Mutating a nanobody against an Acidovorax surface-adhesin E family protein

The target was a surface-adhesin E family protein from Acidovorax, possibly a single domain of it. Its binding site consisted mostly of beta strands, with some loop residues alongside.

Target sequence: MWLTITGDPQSATTDTVEVDATSAMAFESMRMVKLRVNRARPRTGFDGNPYQSYYSTAIVDCTEQKAWHRTLSLFEMPLWRGKMRIADSTEGEGREVSFAEMASNPRDRLIKAACAIALRGS

Starting nanobody (VHH): QVQLQESGGGLVQAGGSLRLSCAASGNLSSFFALGWYRQAPGKERELVASIVRDDFTYYADSVKGRFTISRDNAKNTVYLQMNSLKPEDTAVYYCAALKSVRGRIIEVIESNFDYWGQGTQVTVSS

Folding the sequences together gives this model.
């Protein structure tokens, strides 16, 4: 189900990025993929409030090599626990997928993984 | 105007299973989040499980591994499969829906859910 791009999904203190290749959708140069991220330390979200982990449905443009969050479910605790707050950008431009201050910036690996995903058999 | 109706509650022995259903009068795929809450006598209502539009699921720690939320958009119904039931699971269970985020960050908490069912009683005997 979850493919680990970097990190350790069992560790609260490890920066982790995982993608769910089995739920991916493709249309032309676009991919829609589910990902989850854990941060080793608390971070400040785009809304000014803390988070330490999140789920995302991300859109990846394989031609432009860009990715952004369509849906973002933020958690204040690591490992996708505790209170959740959500944002949906279907009515506007989404926020860019970024992994600031991760020891190994997995953005290009995420984009490569998403763009290599074949559709599940129909 | 959306209506939610729970069914499937009842009396069950500890270790048993129940499946709750929540039928919606609106299109389930139009809701951003759907959830099951429960309220035991003398306690505050608590979130049990939720499912977000893209089928991300979230569970309270007390039910993780025992309960499963799912939905069937064709039947316009959300489900809560409850296995390995314990007496502390005894409560009124409510289905709830959150329809719109509209470019805002919304905390997934009781006060932010727009629609609520009437509730169904689950009683787990020891």

Residues are numbered sequentially along each chain, not by an antibody scheme. All structures here were modelled, so every effect on binding is a prediction rather than a measurement.

At the start, the binder's CDR3 paired its backbone with target M84 and I86, CDR1 rested against target T71, I86 and D88, and CDR2 reached the region around target K34 and Y55. Each design was built on and compared with the best so far, called the working design.

1. With A33L and Y58H, the modelled interaction got much stronger. In CDR1, A33 had made no steady contact, whereas the longer leucine reached target I86. In CDR2, histidine lay against target F75 and M84, as tyrosine had. The added hydrophobic contact is a plausible explanation, but neither mutation was tested alone. Both entered the working design.

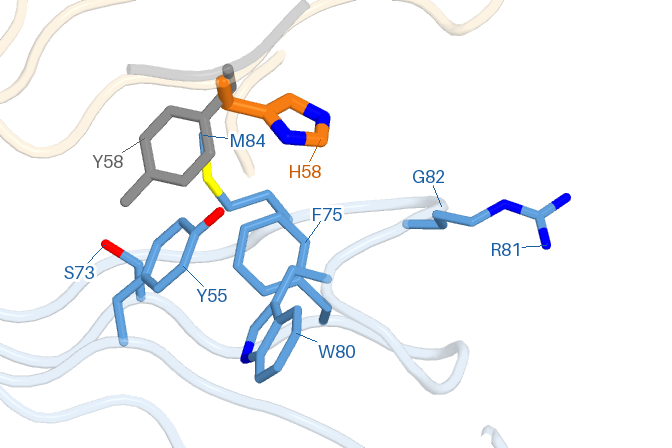
Y58H near target Y55, F75 and M84, with the old side chain in gray, the new one in orange and target residues in blue. The close-ups each come from a single predicted structure, whose polar contacts are dashed; the text follows the consensus of the predictions, so the two can differ.

2. D54S with G103R underperformed in silico and was dropped. Serine kept CDR2's backbone hydrogen bond to target K34 but lost the aspartate's bonds to target T57 and T71, perhaps because it was too short. The CDR3 arginine found no steady partner. Either mutation could have been responsible.

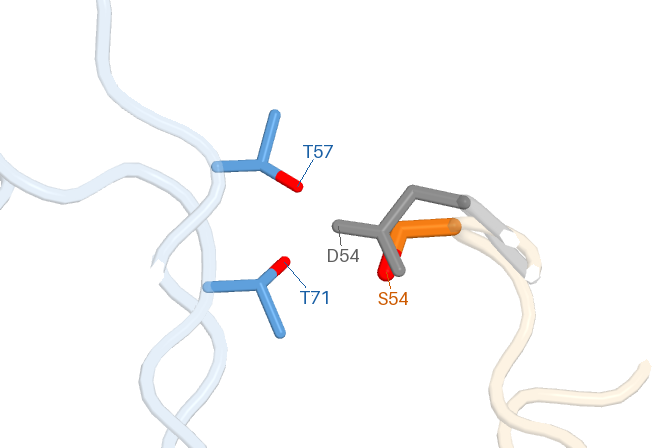
D54S beside target T57 and T71.

3. F32H, T57E and I105W together weakened the modelled interaction. Histidine hydrogen-bonded to target D88 but left target T71, and the glutamate only grazed target Y55. The bulky tryptophan gave up target F46 while reaching others, including target L72, L74 and R95. Its broader footprint did not make the combination better, and none of these mutations was kept.

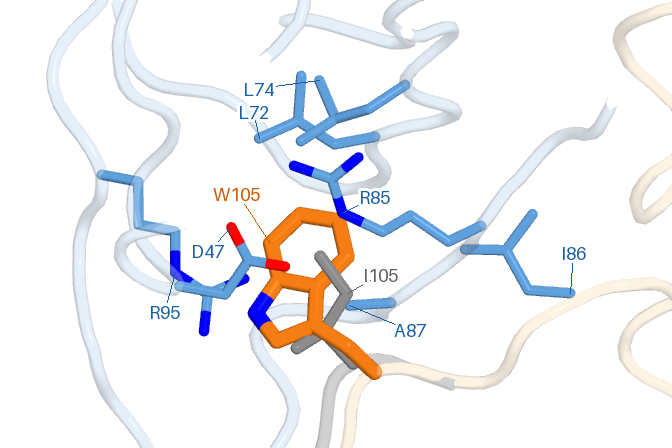
I105W among target D47, L72, L74, R85 and R95.

4. D54Y made no appreciable difference in silico and was not retained. Tyrosine preserved the backbone bond to target K34, and traded hydrogen bonds to target T57 and T71 for packing against them and target M32, plus a hydrogen bond to target R70. The gains apparently offset the losses.

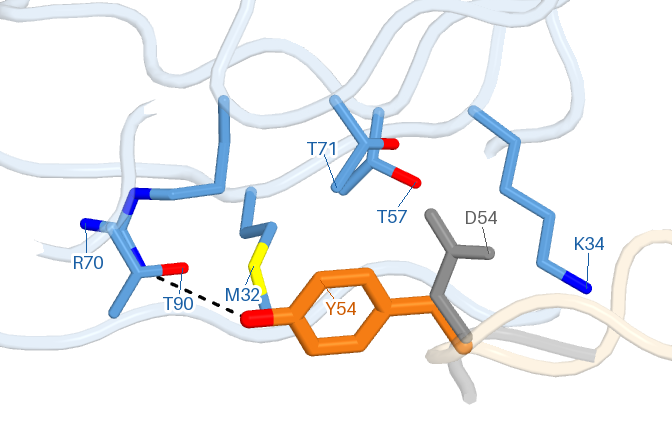
D54Y with target M32, K34, T57, R70 and T71.

5. I105L outperformed the working design in silico and was carried forward. This CDR3 side chain still touched target F46, D47, R85 and A87, and now also met target L74 and I86. Leucine branches farther from the backbone than isoleucine, which probably suited the shape of this partly hydrophobic patch. Nearby, binder S100 gained a hydrogen bond to target D88, while binder V101 lost its packing.

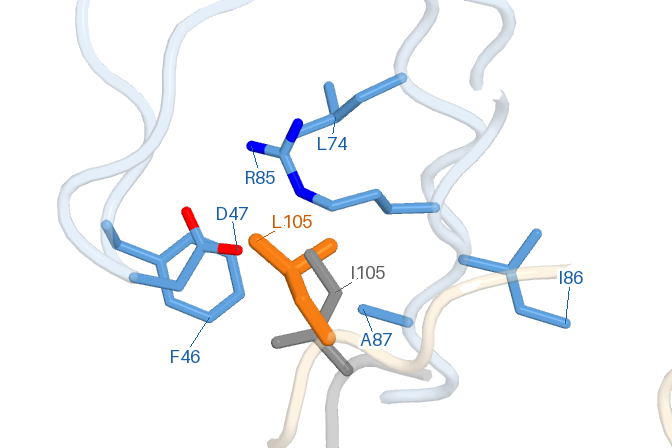
I105L among target F46, D47, L74, R85, I86 and A87.

6. After T57I, the modelled interaction got weaker, so threonine stayed. Both side chains at this CDR2 position merely brushed target Y55, leaving no local explanation. Farther off, binder S100 lost its hold on target D88 and binder V101 regained its packing, so the effect may have been indirect.

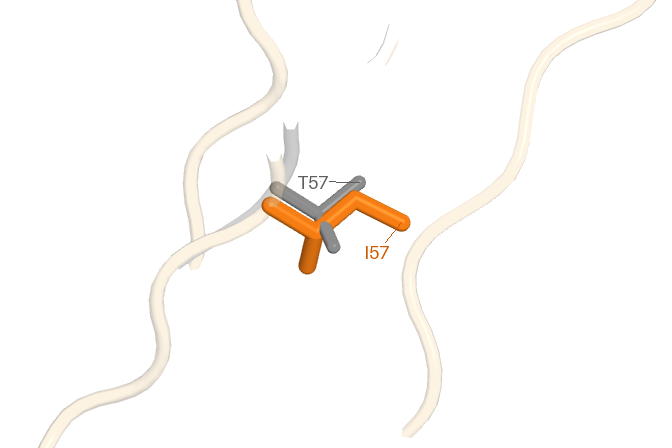
Binder mutation T57I, with no target residue near enough to draw.

7. The design with R53M, F56L and I106V underperformed by a wide margin in silico and was discarded. Uncharged methionine lost the arginine's salt bridge to target D88 and hydrogen bond to target T90. Leucine no longer reached target W2 as the phenylalanine ring had. Valine preserved the backbone bond to target I86, which made the CDR2 mutations the likelier causes.

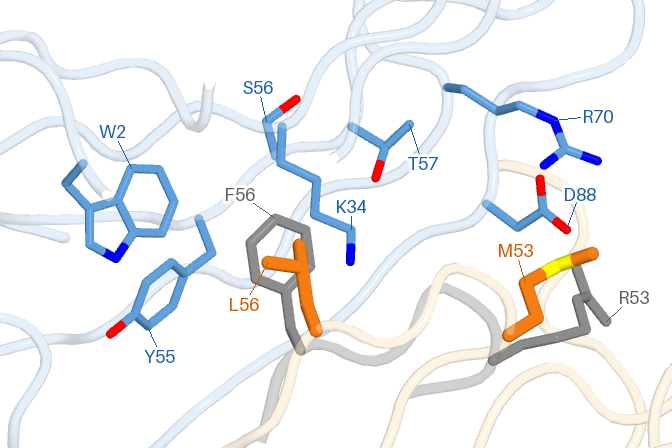
F56L and R53M with target W2, K34, Y55, R70 and D88.

8. F32L plus I106V left the modelled interaction about the same, and the working design stood. Leucine held on to target I86 and D88 but not T71 or A87, while valine maintained the backbone pairing. A smaller hydrophobic residue therefore seemed adequate at binder position 32.

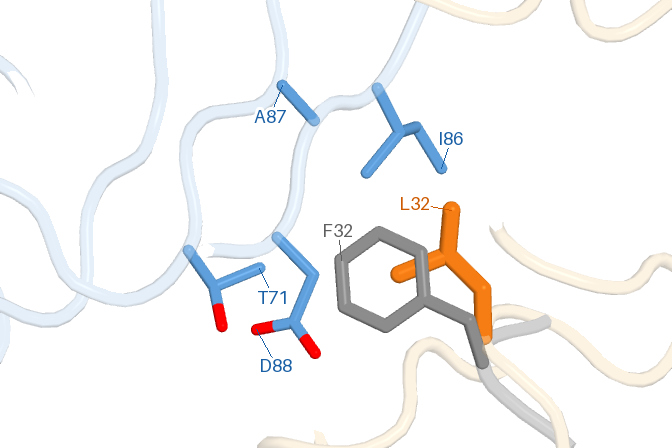
F32L near target T71, I86, A87 and D88.

9. I106V alone was also neutral in silico and was not adopted here. The residue engaged target I86 through a hydrogen bond between backbones. Isoleucine and valine are both beta-branched and favor extended strands, which may be why either served.

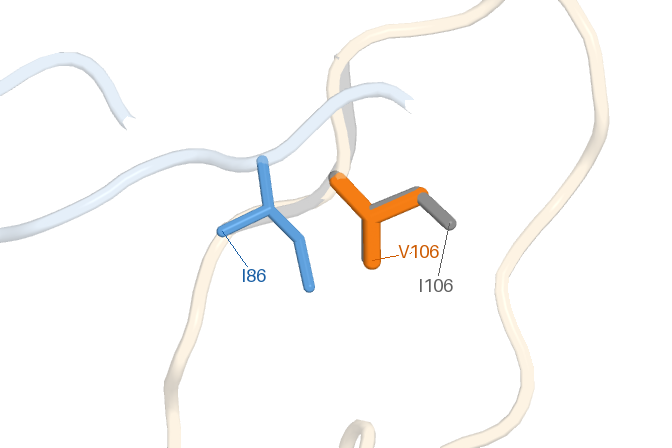
I106V beside target I86.

10. F32Y underperformed in silico, so phenylalanine remained. The ring still met target T71, I86 and D88 but lost A87, and binder S100 and R102 lost contacts with target D88 and E91, respectively. Design 8 had shed the same A87 and S100 contacts without penalty, so the trouble may instead have been accommodating the extra hydroxyl.

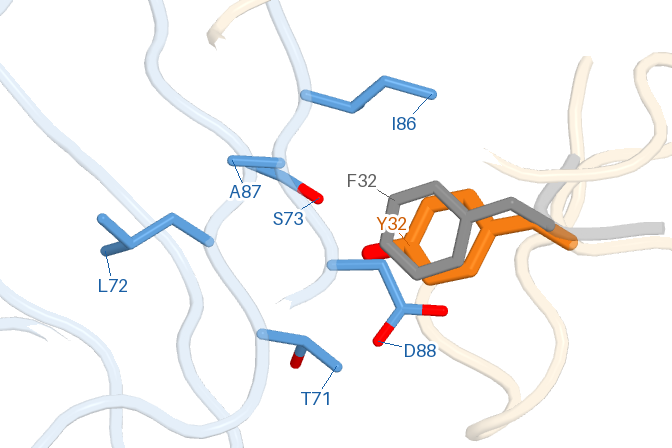
F32Y among target T71, S73, I86, A87 and D88.

11. Combining R53Y, D54N and F56Y made the modelled interaction much weaker, and the set was rejected. Binder Y53 turned to target R70 and T71, giving up the salt bridge to target D88. Binder N54 kept a hydrogen bond to target T57 but lost those to K34 and T71. Binder Y56 gained one to the backbone of target L35. With so much of CDR2 changed, the cost could not be assigned to one mutation.

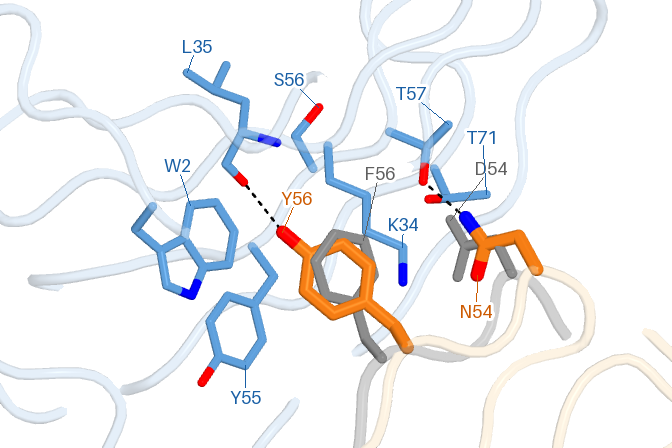
F56Y and D54N with target W2, K34, L35, T57 and T71.

12. T57P, R102P and V108P underperformed heavily in silico and were not kept. Binder position 57 stayed peripheral, and P102 lost the arginine's salt bridge to target E91. Binder P108 still touched target M84 but lost both its backbone bond there and its packing against target I86. Proline has no amide hydrogen to donate, so disrupted strand pairing probably contributed.

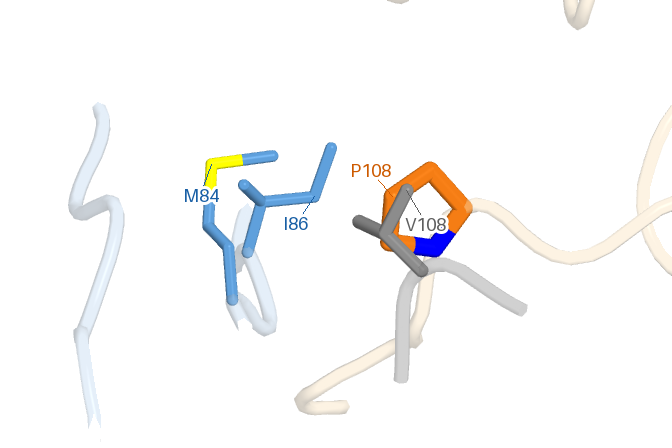
V108P beside target M84 and I86.

13. S29R with F32L roughly matched the working design in silico and did not replace it. Neither serine nor arginine at this CDR1 position made steady contact with the target. Leucine again rested on target I86 and D88, consistent with design 8.

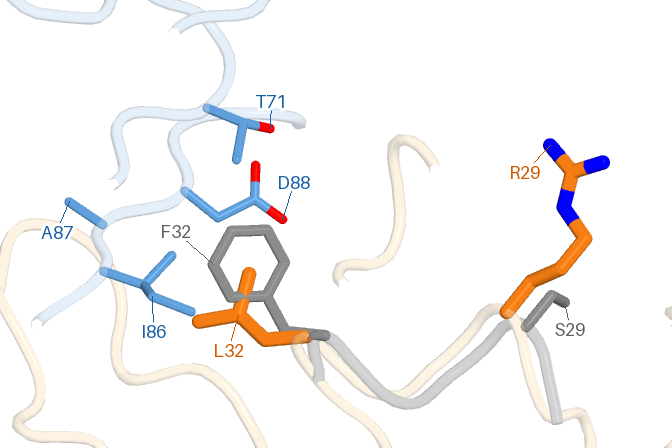
F32L and S29R, shown with target T71, I86, A87 and D88.

14. With S100Y and G103H, the modelled interaction became far weaker, and both were dropped. The original CDR3 residues had each hydrogen-bonded to target D88, the glycine through its backbone. Tyrosine made no lasting contact, and histidine engaged target S89 instead. Small residues may be what let this loop sit close to target D88, though the mutations were not separated.

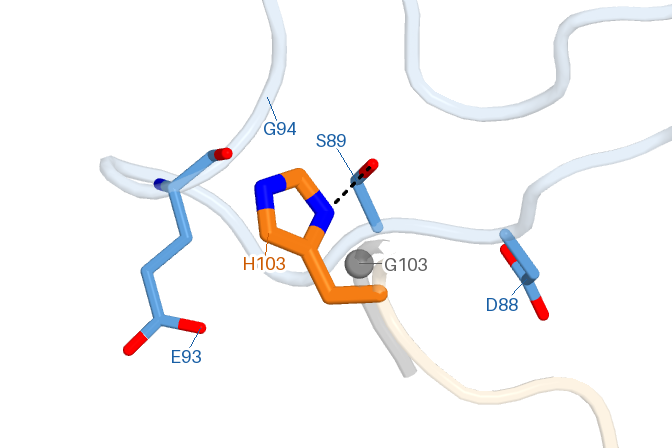
G103H near target D88, S89, E93 and G94.

15. I106P underperformed severely in silico and was discarded. The nanobody could not be placed reliably on the target, so no new contacts could be read. Isoleucine had formed a backbone hydrogen bond with target I86. Since valine was tolerated here, proline's missing amide hydrogen and constrained backbone were the likely problem.

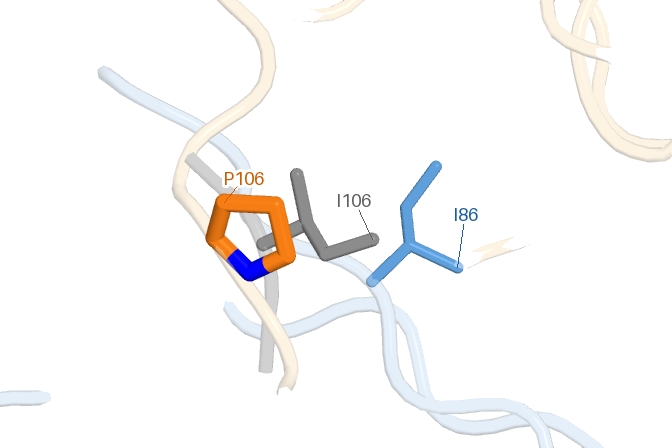
I106P shown with target I86.

16. F32H together with F56M gave a weaker modelled interaction, leaving the working design unchanged. Histidine hydrogen-bonded to target D88 but lost target T71 and A87. Methionine retained target W2, K34 and Y55 but not S56. A more polar ring at one position or a flexible chain at the other could have packed less well.

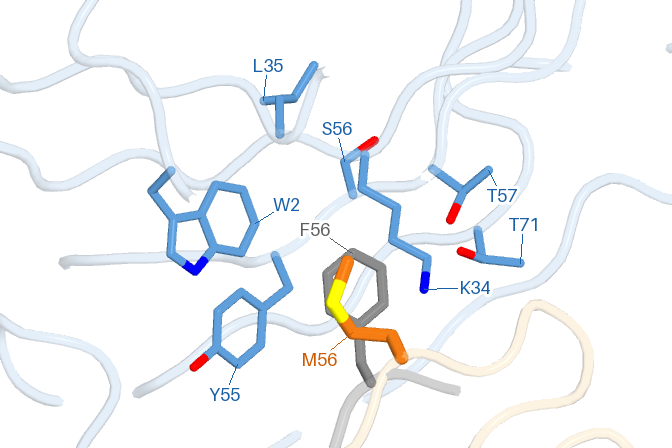
F56M among target W2, K34, Y55 and S56.

17. R53N, V101T and I106V outperformed the working design in silico, and all were carried forward. Asparagine surrendered the salt bridge to target D88 and only skimmed target T71. Where binder V101 had lacked steady contact, threonine packed against target I86 and A87 and hydrogen-bonded to target D88, including its backbone. Binder D55 also took over from D54 in bonding to target K34 and T57. I106V kept its backbone bond and had been neutral alone, so the gain probably came from V101T, R53N or both.

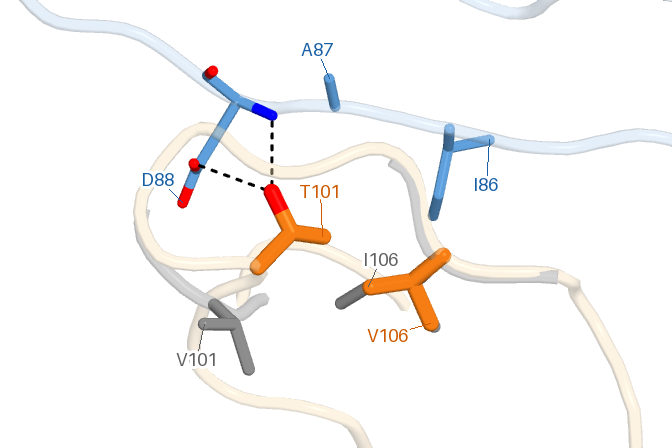
V101T and I106V along target I86, A87 and D88.

18. N53D left the modelled interaction essentially unchanged and was not kept. Asparagine had hardly touched the target, whereas aspartate formed a salt bridge with target R70. The cost of stripping water from the charges may have cancelled the benefit.

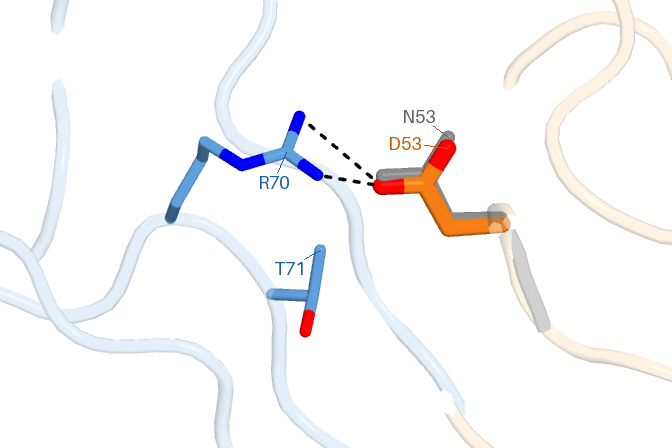
N53D near target R70 and T71.

The best overall was design 17, carrying A33L, R53N, Y58H, V101T, I105L and I106V. It far outperformed the starting nanobody in silico, and its interface was predicted with confidence.

Final sequence: QVQLQESGGGLVQAGGSLRLSCAASGNLSSFFLLGWYRQAPGKERELVASIVNDDFTHYADSVKGRFTISRDNAKNTVYLQMNSLKPEDTAVYYCAALKSTRGRLVEVIESNFDYWGQGTQVTVSS

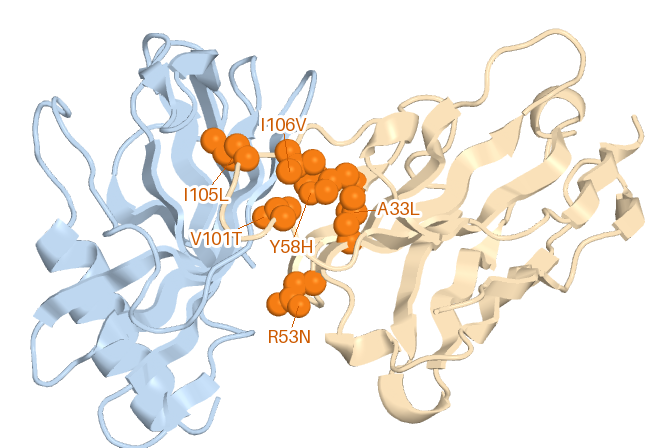
The final complex, with the target in pale blue, the binder in pale orange and the mutated side chains as orange spheres.

For this target, the predictions favored a CDR3 running alongside target M84 through D88. Binder positions 106 and 108 supplied the backbone pairing with strand-forming residues such as valine. Leucine suited binder position 105, and the small S100, T101 and G103 gathered hydrogen bonds around target D88. In CDR1, the favored pattern was hydrophobic cover for target I86, with phenylalanine or leucine at 32 and leucine at 33. In CDR2, it was phenylalanine at 56 against target W2 and Y55, histidine at 58 against target F75 and M84, and an aspartate bonding to target K34 and T57.

The predictions argued against proline in the paired strand, tyrosine at binder position 32 and isoleucine at 57. Bulky residues at binder positions 100 and 103, histidine at 32 and replacements for F56 also looked unfavorable, although those were tested only alongside other mutations.